# Design review: a nanobody against a YokE-like PH domain

The target was a YokE-like PH domain-containing protein from Clostridiaceae, and the sequence used may represent just one of its domains.

Target sequence: MDRRSQITEQIENLDGANAFIRRGDYFLVALLPDILSDGENIERIAKGIYLNVWGLLIATDRRVIFIGKNYNTMHDVNYGEWTFHEISSMTHQKGFIFGKIIIEVQGSRKEIHQIPNSQARGFCEYVENHSTVPV

The site spanned helices and neighbouring strands, mixing hydrophobic side chains with charged ones. The binder was a 121-residue nanobody, numbered sequentially along its chain rather than by an antibody scheme.

Starting design: QVQLVESGGGLVQAGGSLRLSCAASGFTNDILITRWYRQAPGKEREWVAAIIPLIGRTYYADSVKGRFTISRDNAKNTVYLQMNSLKPEDTAVYYCNVLILVDDDEPEEYWGQGTQVTVSA

Co-folded model of the target and the binder:
């Protein structure tokens, strides 16, 4: 199975994959085979708003990635990447149906908004269990 | 109408350098990713490097890290592969590959014809 198919299958099998796979999201998924290292697996996904752009928040076995398409700037991609070593905390701030994730990265605060509470909770639990652990 | 043309291949002694070029023309949509692949005789085609200009990132296979550099010249719509410290095992046909979005944000790939690189001991 080629790398693109493996990644697509991983995304389809994860919680929230149906909400993720829309016509406008295929562009973002198509970038992942080149972004991810050989053997890097996607373990959690969520959709939310980072820097005013809807996109994918992805936790792998190595890092957290945000990738979103900024239609206001004519095809720009908003991209963020934080290794588990760089993340000092990742917390879920619960809302009614949608909450947010707050990422503390080396003294910088990043916020991802409008994430379904269940996706945000599972995402944060995964990352907290894998970040800040001494190697 | 859409064309990818590789150039810059040739014969070089081990330890030498070559710079490959991939010139793209006839594309009406933005190129999202440009990649280099290579295929040695009797082997499967293998990925070598990629550049994703919109996120400002370059990626390399472990076998070429530190020796090869992928770069892009926006003014010429050309992507380069600078290959240094070449080894006989780098001998292959090198292919340029691009990913573009077509109608309804569907990704499509296009391939070049290939350029031969031969590294002699």
């Amino acid at each position: 199975m080629d790398r693109r198919s493996q990644i697509t299958e991983q995304i389809e099998n994860l919680d929230g994959a149906n909400a993720f796979i829309r016509r406008g999201d295929y562009f973002l998924v198509a970038l992942l085979p080149d972004i991810l290292s050989d053997g890097e697996n996607i373990e959690r996904i969520a959709k939310g708003i980072y820097l005013n752009v809807w996109g994918l928040l992805i936790a792998t076995d190595r890092r957290v990635i945000f990738i979103g398409k900024n239609y206001n700037t004519m095809h720009d991609v908003n991209y963020g990447e934080w290794t588990f070593h760089e993340i000092s905390s990742m917390t879920h701030q619960k809302g009614f149906i949608f909450g947010k994730i707050i990422i503390e990265v080396q003294g910088s605060r990043k916020e991802i908004h409008q994430i379904p509470n269940s996706q945000a909770r599972g995402f944060c639990e995964y990352v907290e269990n894998h970040s800040t652990v001494p190697v | 109408q859409v064309q990818l043309v590789e150039s810059g291949g040739g014969l070089v002694q081990a330890g030498g350098s070559l710079r490959l070029s991939c010139a793209a023309s006839g594309f009406t949509n933005d190129i999202l990713i440009t990649r280099w692949y290579r295929q040695a005789p009797g082997k499967e085609r293998e990925w070598v490097a990629a550049i994703i200009p919109l996120i400002g990132r370059t990626y390399y296979a472990d076998s070429v890290k530190g020796r090869f550099t992928i770069s892009r010249d926006n003014a010429k719509n050309t992507v380069y592969l600078q290959m240094n410290s070449l080894k006989p095992e780098d001998t292959a046909v090198y292919y340029c590959n691009v990913l573009i979005l077509v109608d309804d944000d569907e990704p499509e790939e296009y391939w070049g014809q290939g350029t031969q690189v031969t590294v002699s001991a």

Initially, the binder's CDR1 lay against the target's Phe27, Leu31 and Asp34, CDR2 reached Ile35 and the strand bearing Val77, Tyr79 and Glu81, and CDR3 met Phe27, Ala30 and several basic residues.

All structures and outcomes here are predictions from a structural model, plausible but untested by experiment. Each candidate was made from, and compared with, the best design so far, called the template.

## 1. I55N and L101N

The I55N/L101N variant was predicted to bind far less avidly than the template. The binder's Ile55 in CDR2 had packed against the target's Ile35, Val77 and Tyr79, while Leu101 in CDR3 had rested on target Phe27. The candidate could not be placed reliably, perhaps because polar asparagines suited these hydrophobic surfaces poorly. The starting design remained the template.

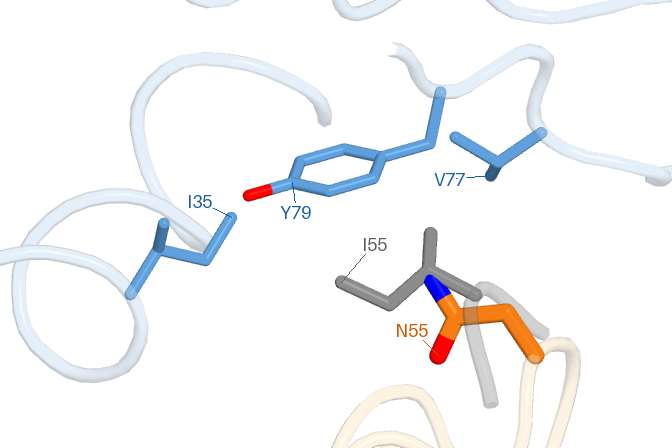
I55N overlaid on the template's pose near Ile35, Val77 and Tyr79, with the old side chain gray, the new one orange and target residues blue. Each close-up shows one of several predicted models, with close polar atoms joined by dashes; the description keeps to bonds found in a majority of the models.

## 2. D30E and L54V

It seemed from the model that the D30E/L54V variant bound more strongly than the template. In CDR1, Asp30 had only grazed the target's His75, whereas glutamate, one carbon longer, packed against it and formed a hydrogen bond. In CDR2, Val54 kept leucine's contact with target Val77. The extra reach was a plausible explanation, though neither swap was tested alone. Both were carried forward.

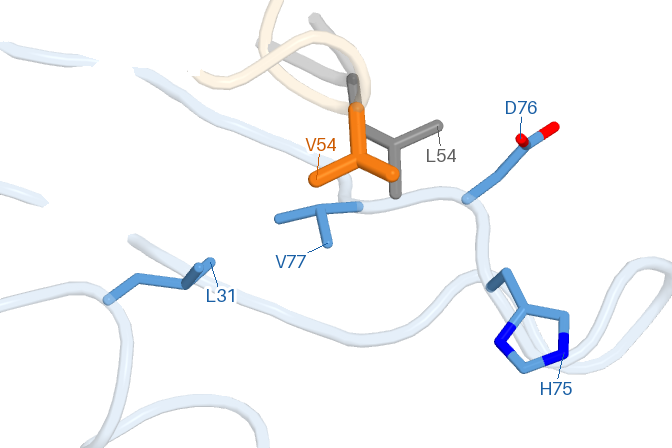
L54V beside target Leu31, His75 and Val77.

## 3. V54E and L101V

V54E with L101V seemed to diminish predicted affinity sharply. The binder's Glu54 still touched target Val77, but put a charge beside a hydrophobic group. Val101, apparently too short, lost leucine's packing on target Phe27 and Ala30. Elsewhere, binder Ile52 gained contact with target Ile35, while binder Pro107 left target Arg4. The template was kept.

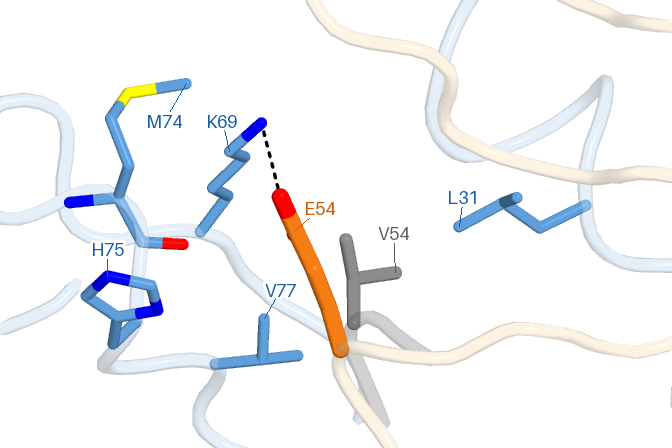
V54E among target Leu31, Lys69, His75 and Val77.

## 4. R35Q and L99F

The R35Q/L99F variant was expected to bind much less avidly than the template, and it had no dependable pose. Arg35 in CDR1 had formed a salt bridge with target Asp34, despite sitting near the like charge of target Arg4. Neutral glutamine could not replace that pairing. The binder's Leu99 had only brushed target Arg4 and Ala30, and phenylalanine may have been too bulky there. Neither swap was retained.

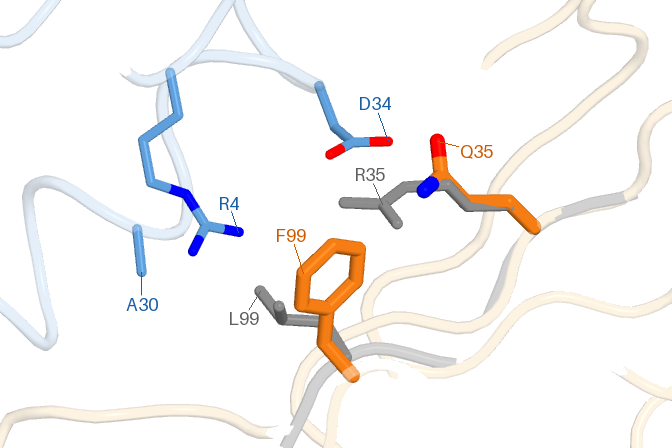
R35Q and L99F overlaid on the template's pose near target Arg4, Ala30 and Asp34.

## 5. E30D and P107D

In the model, the E30D/P107D variant appeared to bind less strongly than the template. The binder's Pro107 had packed on target Arg4; aspartate formed a salt bridge with that residue and also packed against and hydrogen-bonded to target Tyr26. Shortening binder Glu30, however, forfeited the target's His75. That loss, or the removal of proline's rigidity from CDR3, may have outweighed the new bonds. The template stood.

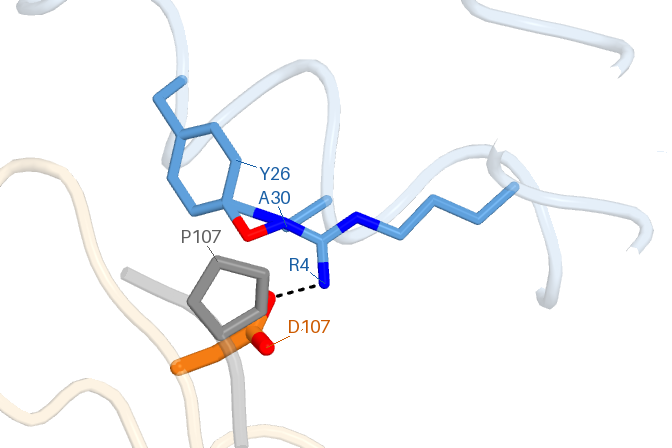
P107D beside target Arg4, Tyr26 and Ala30.

## 6. I33M and E106R

Together, I33M and E106R seemed to cut computed affinity severely, leaving no credible pose. Ile33 in CDR1 had packed on target Leu31 and Asp34, a fit that flexible, unbranched methionine might not reproduce. Glu106 in CDR3 had no stable target contact, but reversing its charge could have been unfavorable near the target's arginines. The candidate was dropped.

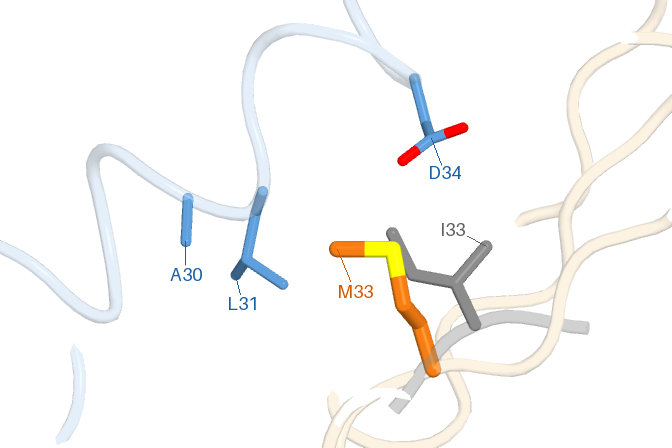
I33M against target Ala30, Leu31 and Asp34.

## 7. I33L, R35P and R57Y

This triple variant was predicted to bind far less avidly than the template, and its placement was uncertain. Leucine reshaped the binder's Ile33 contact with target Leu31 and Asp34. Proline removed binder Arg35's salt bridge to target Asp34 and may have distorted the backbone. In CDR2, Arg57 had packed on target Tyr79 and paired with Glu81, a charge pairing unavailable to tyrosine. None of the swaps was kept.

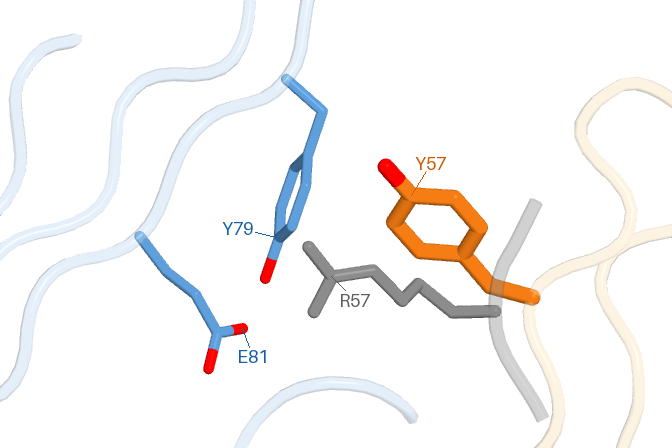
R57Y overlaid on the template's pose beside target Tyr79 and Glu81.

## 8. V54I and I55T

The model suggested that the V54I/I55T variant bound much less strongly than the template, with no trustworthy pose. Isoleucine added just one carbon to binder Val54, which had touched target Val77. Threonine made position 55 smaller and more polar where isoleucine had covered the target's Ile35, Val77 and Tyr79. That looked the likelier cause, although the two could not be separated. The template was unchanged.

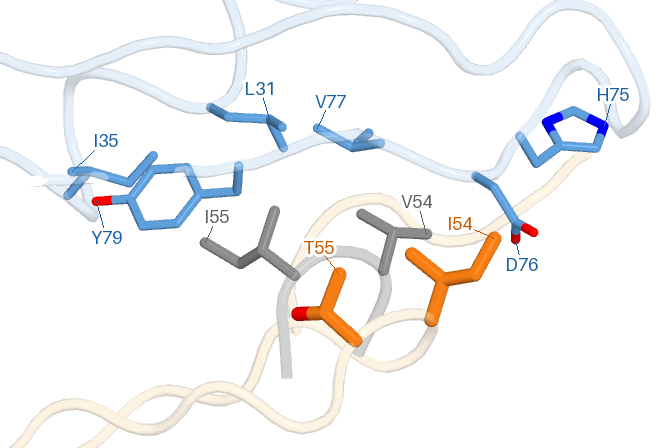
I55T and V54I overlaid on the template's pose near target Ile35, Val77 and Tyr79.

## 9. A50L, I52F and L99N

These swaps seemed to lower predicted affinity greatly, and no convincing complex emerged. The binder's Ala50 had lightly touched target Asp34, and its Ile52 had skimmed target Leu31, Asp34 and Ile35. Light contact need not mean spare room, so enlarging both CDR2 residues may have crowded the helix. Asparagine also made binder position 99 polar near target Arg4 and Ala30. The candidate was set aside.

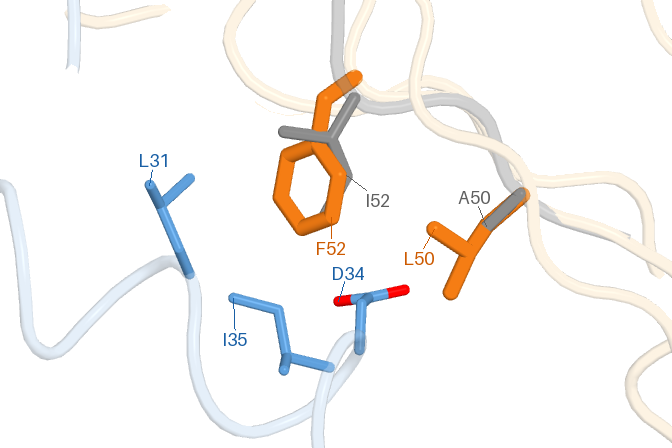
I52F and A50L overlaid on the template's pose near target Leu31, Asp34 and Ile35.

## 10. V54F, L101M and E106Q

The V54F/L101M/E106Q variant was expected to bind more avidly than the template. Where binder Val54 had reached only target Val77, phenylalanine also packed on Leu31, Ile67 and Lys69, apparently filling a largely hydrophobic recess. The binder's Met101 kept target Phe27 and traded Ala30 for Tyr71, while its Gln106 just brushed target Tyr26.

The pose shifted too. Binder Glu30 now formed a salt bridge with target Lys69, binder Ile52 met target Ile35, and binder Pro107 moved from target Arg4 to Phe27. The binder's Ile55 gave up target Ile35 and Val77. This candidate became the template.

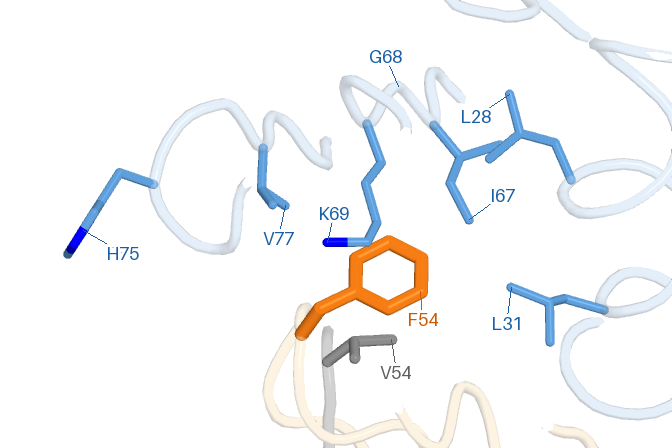
V54F among target Leu31, Ile67, Lys69 and Val77.

## 11. F54Y, I55V and D105Y

It seemed in the model that this variant bound far less strongly than the template. Binder Tyr54 lay on target His75 and Val77, losing Leu31, Ile67 and Lys69, perhaps because its hydroxyl was unwelcome in the recess. Binder Val55 kept target Tyr79. In CDR3, Tyr105 packed on target Arg23 without aspartate's salt bridge.

The binder's Glu30 also returned from target Lys69 to His75, its Ile52 lost target Leu31, and its Met101 lost target Tyr71. The swaps were discarded.

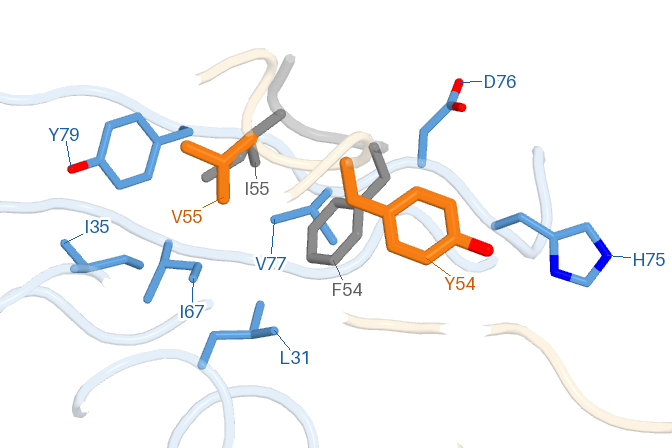
F54Y and I55V near target Leu31, Ile67, His75, Val77 and Tyr79.

## 12. Q106Y and E109L

Q106Y with E109L seemed to diminish modelled affinity. The binder's Tyr106 packed on target Arg23, where glutamine had merely grazed Tyr26. At the end of CDR3, Leu109 made no lasting contact, whereas glutamate had formed a salt bridge with target Arg4. The added packing may not have repaid the lost charge pair. The template was retained.

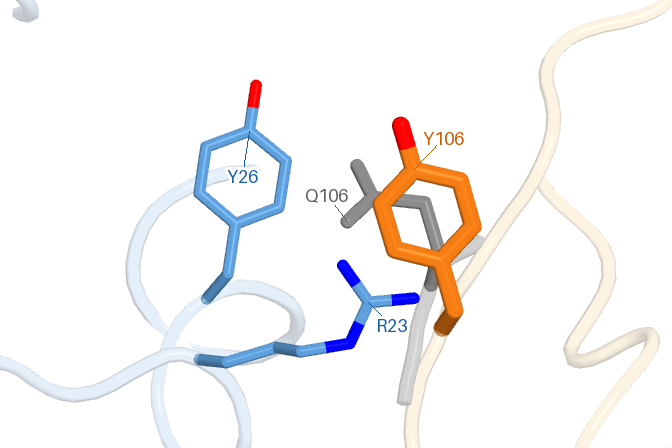
Q106Y beside target Arg23 and Tyr26.

## 13. F54Q and D105Y

The F54Q/D105Y variant was predicted to bind less avidly than the template. Polar Gln54 in the binder kept only target Val77 of phenylalanine's partners, and binder Tyr105 again touched target Arg23 without a salt bridge. The binder's Ile55 regained target Ile35, but its Met101 and Pro107 lost target Tyr71 and Phe27, respectively. Either swap could have contributed, and neither went forward.

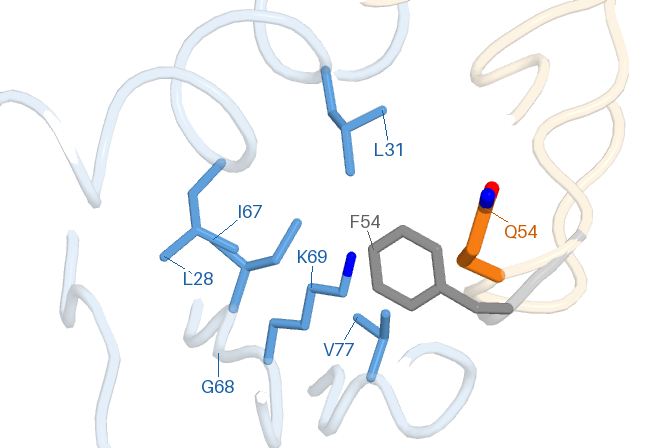
F54Q among target Leu31, Ile67, Lys69 and Val77.

## 14. E30R, R35E and P107I

This variant appeared, by computation, to bind much less strongly than the template, and it lacked a reliable pose. Binder Glu30 had paired with target Lys69 and packed on Met74, while binder Arg35 had paired with target Asp34. Reversing both charges presumably turned attraction into repulsion. Isoleucine also replaced the rigid binder Pro107 that had rested on target Phe27. The template stayed.

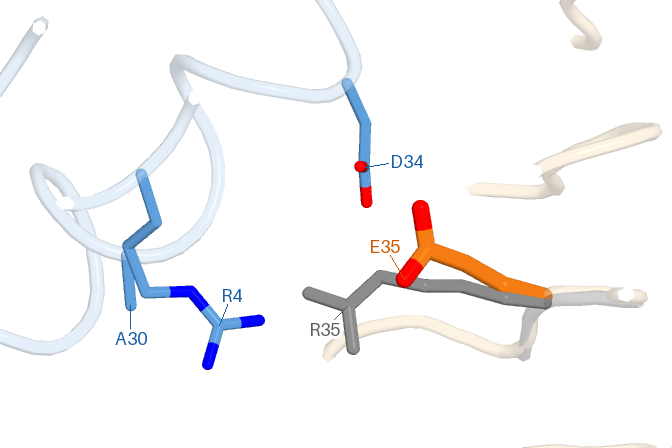
R35E overlaid on the template's pose near target Arg4, Ala30 and Asp34.

## 15. L32V and R35T

L32V with R35T seemed to reduce predicted affinity drastically, and the model settled on no clear pose. Leu32 in CDR1 had packed on target Phe27 and Lys69, which shorter valine might struggle to reach. Threonine lacked the length and charge that binder Arg35 had offered target Asp34. Neither swap was adopted.

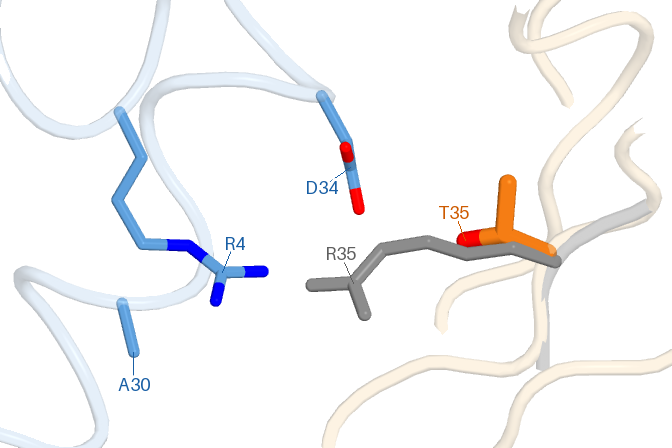
R35T overlaid on the template's pose near target Arg4, Ala30 and Asp34.

## 16. M101L and Q106E

The M101L/Q106E variant was expected to bind more avidly than the template. Both swaps restored starting residues in CDR3. Leu101 kept methionine's contacts with target Phe27 and Tyr71, and Glu106 packed on target Tyr26, which glutamine had scarcely touched. Leucine's lower flexibility or glutamate's charge near target Arg23 may have helped, though the contacts alone did not settle this. Both were kept.

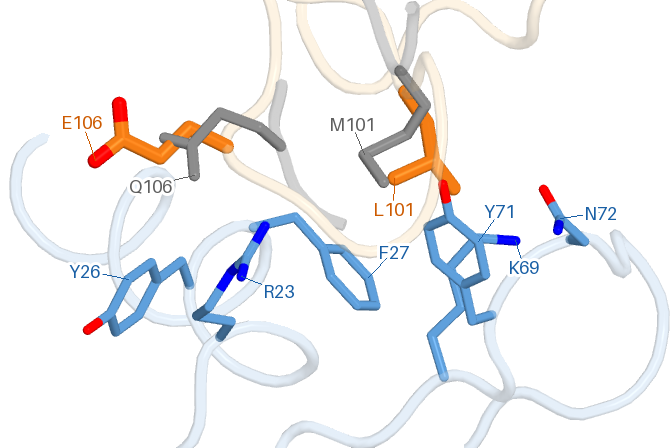
M101L and Q106E near target Arg23, Tyr26, Phe27 and Tyr71.

## The final design and what the target wants

Candidate 16 was the best overall, with a confidently modelled interface and far stronger predicted binding than the start.

Final design: QVQLVESGGGLVQAGGSLRLSCAASGFTNEILITRWYRQAPGKEREWVAAIIPFIGRTYYADSVKGRFTISRDNAKNTVYLQMNSLKPEDTAVYYCNVLILVDDDEPEEYWGQGTQVTVSA

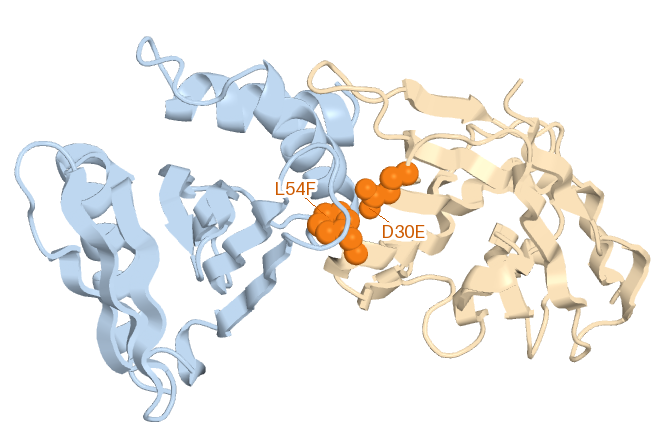
The whole final complex, with the target pale blue, the binder pale orange and side chains that differ from the start as orange spheres.

Only D30E and L54F separated it from the starting design. It differed from candidate 2 solely by V54F, which isolated phenylalanine as a predicted gain.

The predictions favored a hydrophobic centre, with binder Phe54 among the target's Leu31, Ile67, Lys69 and Val77. Around it, the binder's leucines at 32 and 101 covered target Phe27, and its isoleucines at 33, 52 and 55 met target Leu31, Ile35 and Tyr79. The backbone of binder Asp103 and Asp104 hydrogen-bonded to target Tyr71.

They also favored complementary charges: binder Glu30 for target Lys69, binder Arg35 for target Asp34, binder Arg57 for target Glu81, and binder Asp105 for target Arg23. Every candidate that replaced Arg35 lost a reliable pose, though each carried other swaps.

With that same caveat about combined swaps, the predictions argued against polar groups at binder position 54, even tyrosine's hydroxyl, against smaller or polar residues at 55 and 101, against added bulk at 50 and 52, and against giving up salt bridges for packing alone.